# Fitting a nanobody to a DUF7344 protein

How can a binder cover oily side chains while accommodating the charges around them? That is the problem posed by this site on a DUF7344 domain-containing protein from *Halogeometricum*, where helices mix leucine, isoleucine, valine and phenylalanine with arginines and acidic residues.

Target sequence: MDGNSEQFRLLSQRRRLVVLSVLRERDEPTTLDELATEVGVRELDVPREELTDEQRNRILFSFHHVHIPKLIDADLVEYASSDEESVRLTDEMESVERILDIVFDD

Starting nanobody: QLQLVESGGGLVQAGGSMRLSCAASRNIDGFVVGWHRQAPGKQRELVAKIFFGFITYADSVKGRFTISRDNTKNTVYLQMNSLKVEDTAVYYCAAFDINSVEWYWGQGTQVTVSS

This is the structural model for those sequences.
């Protein structure tokens, strides 16, 4: 499997694209709890105050079990703390920066 | 290899409506597809784009233009309402392949809005 095919499968999932977009905009280590909040606000297009704990916890569950492991396996994201509660983008993120620009930016 | 063919352009009075179509030669699920336009003497600019559930509009067309997609026909549409003279341009369909990081462009279709 070449890198472009793996990149397509990784980026063809909406939540993973939103995760990368959020981390790019924050440009700092981000806790998985805060990341789940930011992703929820964007996916549901609601004010932060209207995001329920249940909605946020479902997103957080998907991070732990699916999305963060896949992003780490692809070397686009890494843990930013020894307790594995915070993440940040890696330098390998440059390979997908143009894709995110085209998807999310004007 | 992807080919894009625009249709639907022409002459329309200000305040009128027009629908552009972009037929793709194959499935476009892995593409960011959209419309760009270039007015005489101006740089080409994004009008609207769609990728999965994400839609973006240029501020100048928001509320007046609607992009939509028919995956069964591999076709993307731009419905243009409340047209203004400023909308006069050649409109290009464009697709960006996220896998190969390559752009594909149609030939363009002229939209002329008369006062």
């Amino acid at each position: 499997m070449d890198g472009n095919s793996e990149q397509f499968r990784l980026l063809s999932q909406r939540r993973r694209l939103v995760v990368l977009s959020v981390l790019r905009e924050r440009d700092e280590p981000t806790t998985l709890d805060e990341l789940a909040t930011e992703v929820g606000v964007r996916e549901l297009d609601v004010p932060r105050e209207e995001l329920t704990d249940e909605q946020r916890n479902r997103i957080l569950f998907s991070f732990h079990h699916v999305h963060i492991p896949k992003l780490i396996d692809a070397d686009l994201v890494e843990y930013a703390s020894s307790d594995e509660e915070s993440v940040r983008l890696t330098d390998e993120m440059e390979s997908v920066e143009r894709i995110l620009d085209i998807v999310f930016d004007d | 290899q992807l080919q894009l063919v625009e249709s639907g352009g022409g002459l329309v009075q200000a305040g009128g409506s027009m629908r552009l179509s972009c037929a793709a030669s194959r499935n476009i699920d892995g593409f960011v597809v959209g419309w760009h336009r270039q007015a005489p003497g101006k740089q080409r600019e994004l009008v609207a784009k769609i990728f999965f559930g994400f839609i973006t509009y240029a501020d100048s067309v928001k509320g007046r233009f609607t992009i939509s997609r028919d995956n069964t026909k591999n076709t993307v549409y731009l419905q243009m309402n409340s047209l203004k003279v400023e909308d006069t341009a050649v409109y290009y369909c464009a697709a960006f392949d996220i896998n190969s990081v390559e752009w594909y462009w149609g030939q363009g279709t002229q939209v002329t809005v008369s006062s």

All structures and outcomes here are computed, so they reflect a model's assessment of the interface rather than measured binding. Numbering is sequential along each chain, not by an antibody scheme. Each design changes the best binder so far, called the reference.

## 1. What does Phe31→Trp/Asn99→Glu do?

Phe31 in CDR1 has no steady target contact, while Asn99 in CDR3 touches target Asn4 and Phe8. Predicted binding is improved, and this design becomes the reference. Trp31 also lacks a steady partner, but Glu99 meets target Arg9 and hydrogen-bonds to Ser12. An acid near arginine may help, though neither change is tested alone.

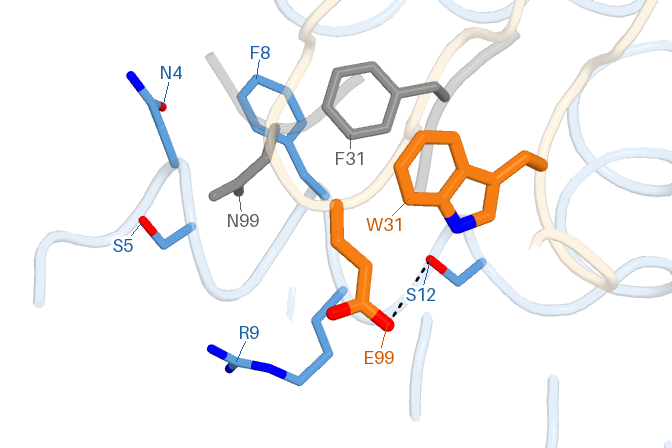
Asn99→Glu/Phe31→Trp, with old side chains gray, new ones orange, and target Asn4, Phe8, Arg9 and Ser12 blue. Throughout, dashed lines are the polar contacts of just the one model drawn; the discussion ignores those that don't recur across predictions.

## 2. How does Ile98→Arg fare?

Ile98 in CDR3 rests against target Leu11, Ile99 and Val103. The design comes out behind in the prediction and has no reliable placement. A long, charged side chain probably suits this oily patch poorly.

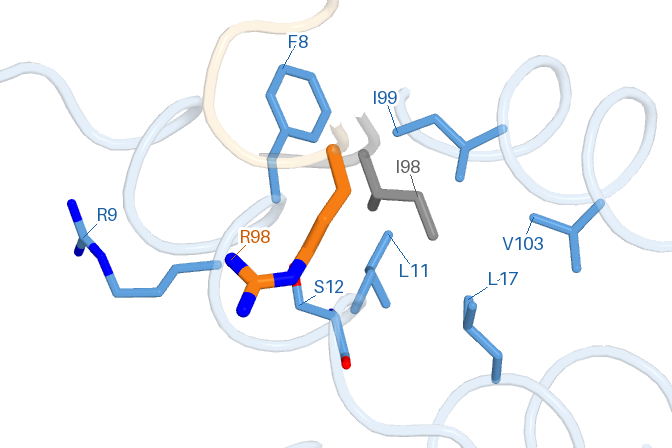
Ile98→Arg laid onto the earlier pose, with target Leu11, Ile99 and Val103.

## 3. What follows from Phe52→Ile/Ile98→Val?

Phe52 in CDR2 touches target Arg14, and Ile98 occupies the oily patch. Predicted binding is greatly reduced, with the pose uncertain. Both replacements are smaller and may cover less surface, but their effects cannot be separated.

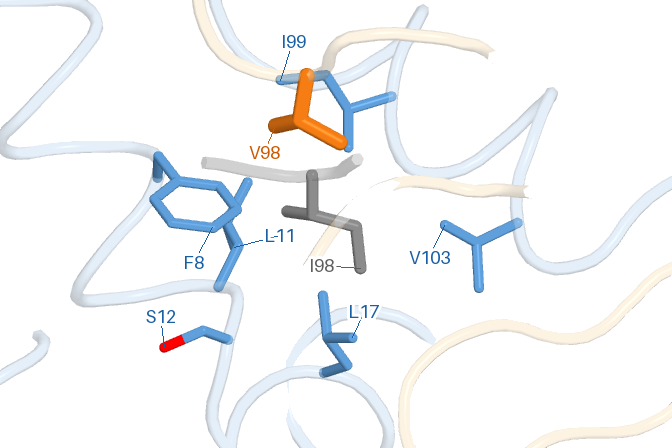
Ile98→Val with target Leu11, Ile99 and Val103.

## 4. What happens with Gly53→Asn/Ser100→Thr?

Neither Gly53 in CDR2 nor Ser100 in CDR3 consistently touches the target. The predicted effect is strongly positive, and both changes are kept. Asn53 hydrogen-bonds to target Arg14 and the backbone of Arg42 and Glu43, while Thr100 finds no lasting contact. The new amide is the likelier cause, although it is not isolated.

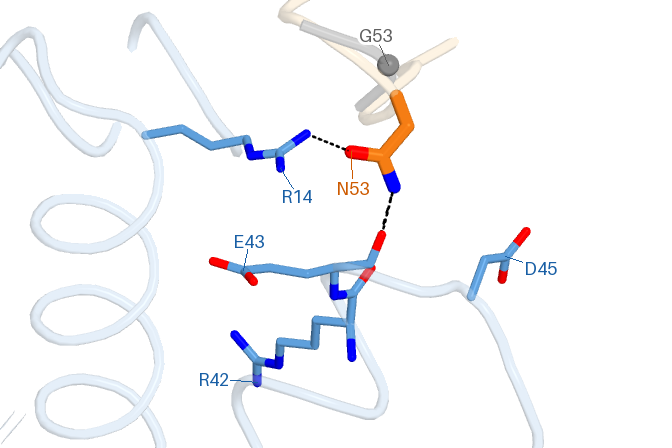
Gly53→Asn with target Arg14, Arg42 and Glu43.

## 5. What is the effect of Phe96→Tyr?

Phe96 in CDR3 lies against target Ile102. This design is expected to be a much weaker binder, and the model cannot place it confidently. The added hydroxyl may crowd the contact or be buried without a partner.

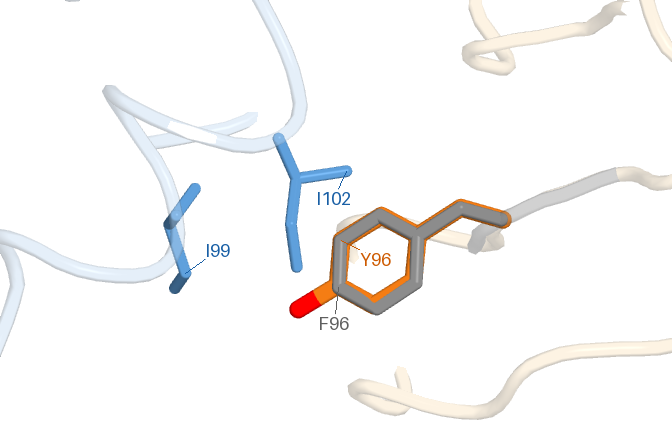
Phe96→Tyr laid onto the earlier pose, with target Ile99 and Ile102.

## 6. How does Phe52→Glu/Phe96→Tyr compare?

The original rings touch target Arg14 and Ile102, respectively. Predicted binding is sharply reduced, and no dependable pose emerges. Tyr96 could explain this alone, so little is learned about Glu52 except that it offers no rescue.

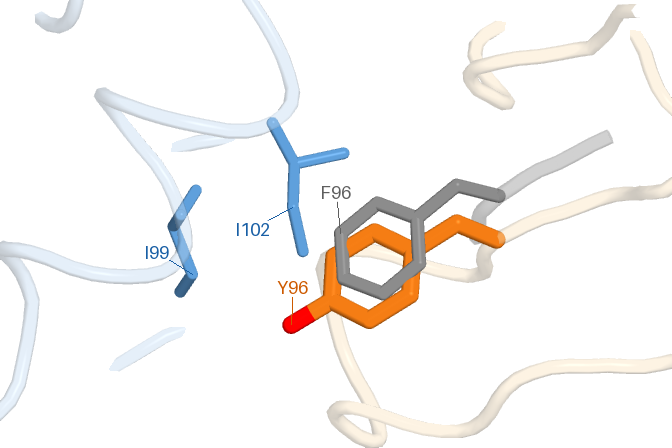
Phe96→Tyr with target Ile99 and Ile102.

## 7. What comes of Phe96→Leu/Glu99→Leu?

Phe96 contacts target Ile102, and Glu99 meets target Arg9 and Ser12. The predicted effect is strongly negative, with new contacts unresolved. Losing the ring, the acid or both could be responsible.

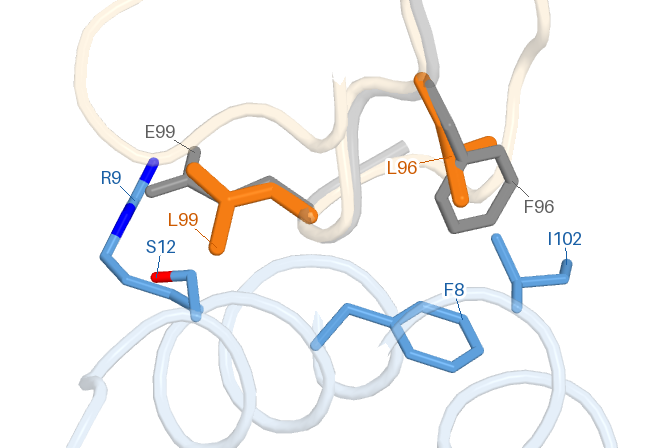
Phe96→Leu/Glu99→Leu laid onto the earlier pose, with target Arg9, Ser12 and Ile102.

## 8. What does Phe54→Pro do?

Phe54 in CDR2 sits among target Arg14, Val18, Arg42 and Phe104. The design comes out far behind in the prediction. Pro54 keeps no steady contact, and binder Asn53 loses its bond to target Glu43. Proline probably leaves the ring's space empty and may distort the loop.

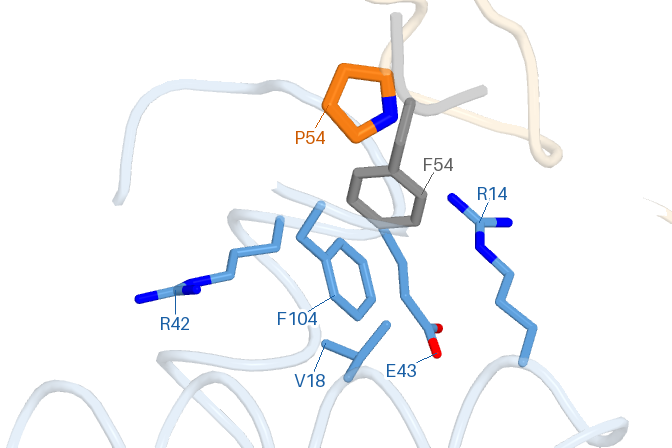
Phe54→Pro with target Arg14, Val18, Arg42 and Phe104.

## 9. How does Lys49→Ile fare?

Lys49 in CDR2 hydrogen-bonds to the backbone of target Asp101, Ile102 and Asp105. Predicted binding is greatly reduced, and placement is unreliable. Lysine's amino group likely suits the carbonyls exposed at this helix end, which isoleucine's side chain cannot satisfy.

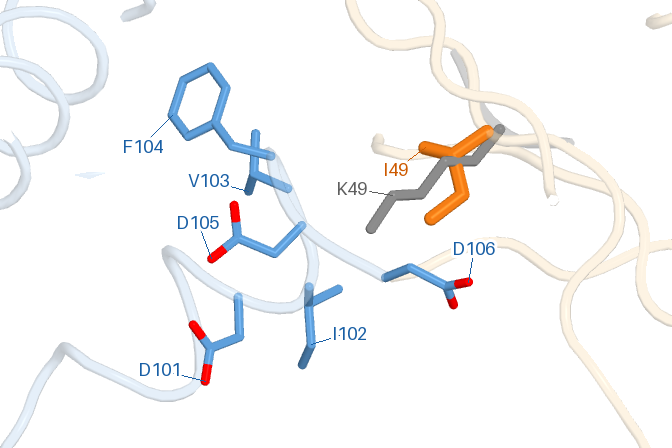
Lys49→Ile laid onto the earlier pose, with target Asp101, Ile102 and Asp105.

## 10. What happens with Phe54→Tyr/Phe96→Asn?

Phe54 touches target Arg14, Val18, Arg42 and Phe104, while Phe96 covers target Ile102. A much weaker binder is expected, without a trustworthy pose. Both changes add polarity to packing contacts, and either may be costly.

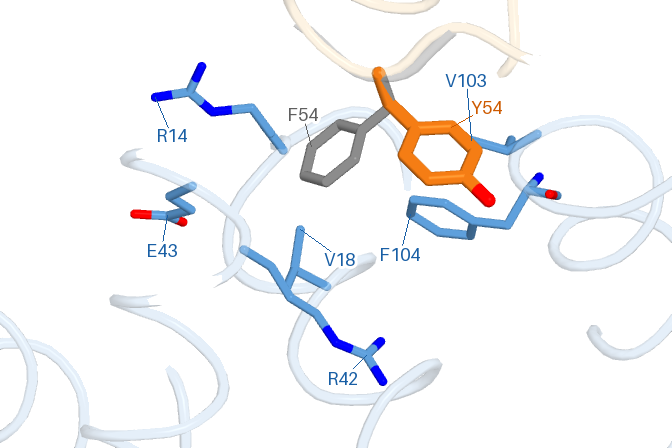
Phe54→Tyr laid onto the earlier pose, with target Arg14, Val18, Arg42 and Phe104.

## 11. What follows from Glu99→Asp?

Glu99 lies against target Arg9 and hydrogen-bonds to Ser12. The design comes out ahead in the prediction and becomes the reference. Asp99 forms a salt bridge with target Arg9 and a hydrogen bond to Gln13. Among other shifts, binder Phe52 gains target Leu10 and Leu11, and binder Phe51 gains target Phe104. The shorter acid may let these rings settle more closely.

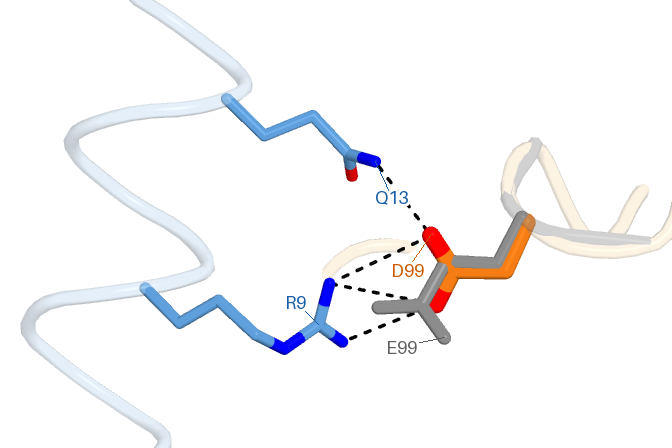
Glu99→Asp with target Arg9 and Gln13, the old binder laid onto the new pose.

## 12. How does Phe52→Gln/Phe96→Leu compare?

Phe52 now spans target Leu10, Leu11 and Arg14, and Phe96 still meets target Ile102. Predicted binding is sharply reduced, and the arrangement is uncertain. Removing two rings probably costs nonpolar packing, in unknown shares.

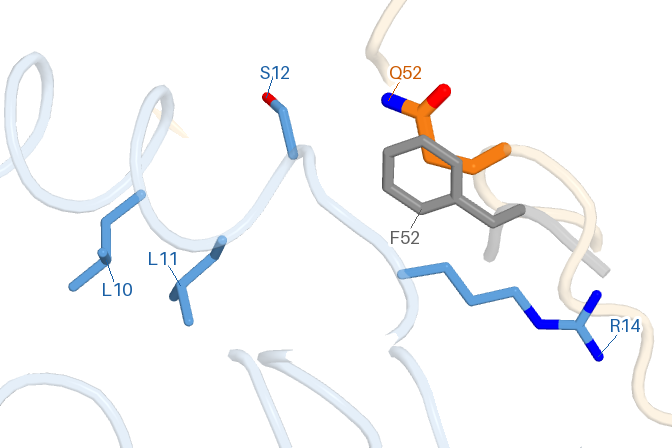
Phe52→Gln with target Leu10, Leu11 and Arg14.

## 13. What comes of Asn53→Thr/Phe96→Leu?

Asn53 bonds to the target backbone at Arg42 and Glu43, and Phe96 touches target Ile102. The predicted effect is strongly negative, with no clear pose. Threonine may miss those bonds, but every design containing Leu96 has fared similarly, so the cause stays open.

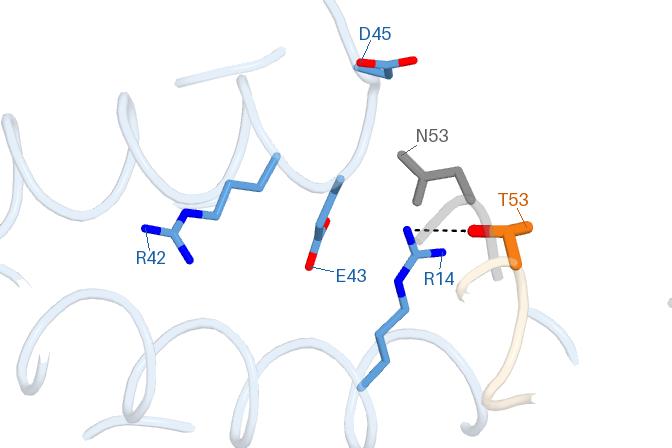
Asn53→Thr with target Arg14, Arg42 and Glu43.

## 14. What is the effect of Phe52→Val?

Phe52 covers target Leu10, Leu11 and Arg14. The design falls far behind in the prediction. Val52 reaches only Arg14, and the binder also loses packing against target Asp106 and a bond to Arg42. Valine seems too small, despite being hydrophobic.

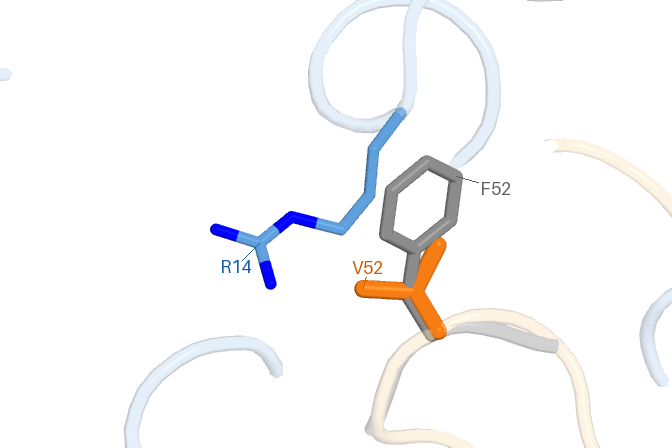
Phe52→Val with target Arg14, the old binder laid onto the new pose.

## 15. What does Phe54→Trp do?

Phe54 is surrounded by target Arg14, Val18, Arg42 and Phe104. Predicted binding is greatly reduced. Trp54 keeps the same partners, so its own contacts do not explain this. The larger ring may displace its neighbours, since binder Phe52 loses target Leu11 and binder Asn53 loses target Glu43.

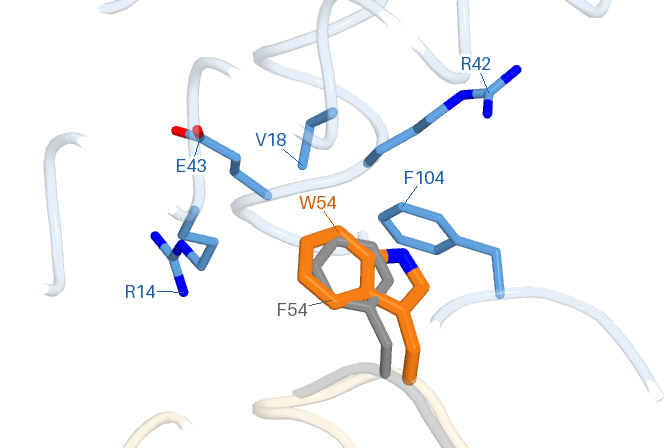
Phe54→Trp with target Arg14, Val18, Arg42 and Phe104.

## 16. How does Lys49→Gln/Asp99→Glu fare?

Lys49 bonds to the backbone of target Asp101, Ile102 and Asp105, while Asp99 engages target Arg9 and Gln13. The design is expected to bind much more weakly. Gln49 bonds to the target backbone at Ile102 and Val103, and Glu99 keeps Asp99's partners. Losing lysine's charge may matter, but Glu99 also undoes an earlier gain, so both could contribute.

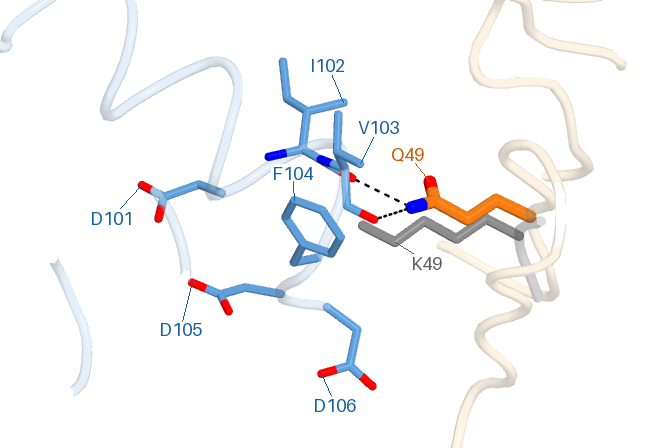
Lys49→Gln with target Asp101, Ile102, Val103 and Asp105.

## What does this target want from a binder?

Design 11 is the best overall, far ahead of the start in predicted binding and with a confidently modelled interface. It carries Phe31→Trp/Gly53→Asn/Asn99→Asp/Ser100→Thr.

Final sequence: QLQLVESGGGLVQAGGSMRLSCAASRNIDGWVVGWHRQAPGKQRELVAKIFFNFITYADSVKGRFTISRDNTKNTVYLQMNSLKVEDTAVYYCAAFDIDTVEWYWGQGTQVTVSS

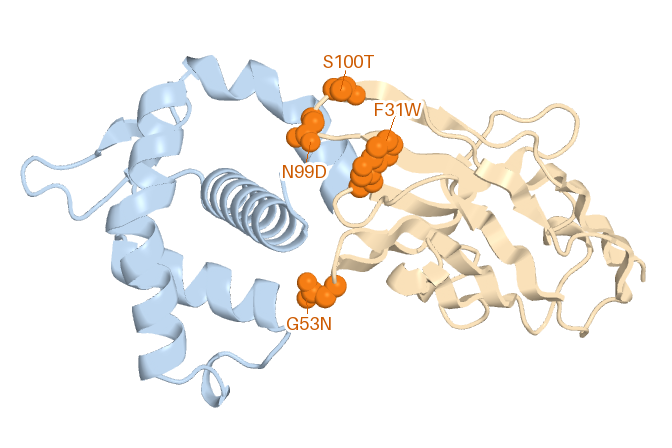
The final complex, with the target pale blue, the binder pale orange and side chains that differ from the start as orange spheres.

The predictions favor a nonpolar core. Binder Phe51, Phe52 and Phe54 cover the target around Leu11, Arg14 and Phe104, while binder Phe96 and Ile98 meet target Ile102 and Val103, respectively. Around this core they favor well-placed polar groups: Lys49 and probably Asn53 for the target backbone, and the short acid Asp99 for target Arg9. Binder Phe51 is never varied, and Trp31 and Thr100 have no demonstrated role.

Single changes show most clearly what the predictions disfavor in the binder: isoleucine at 49, valine at 52, proline or tryptophan at 54, tyrosine at 96 and arginine at 98. Even swapping one aromatic ring for another can be costly, which suggests that exact fit matters alongside chemical class.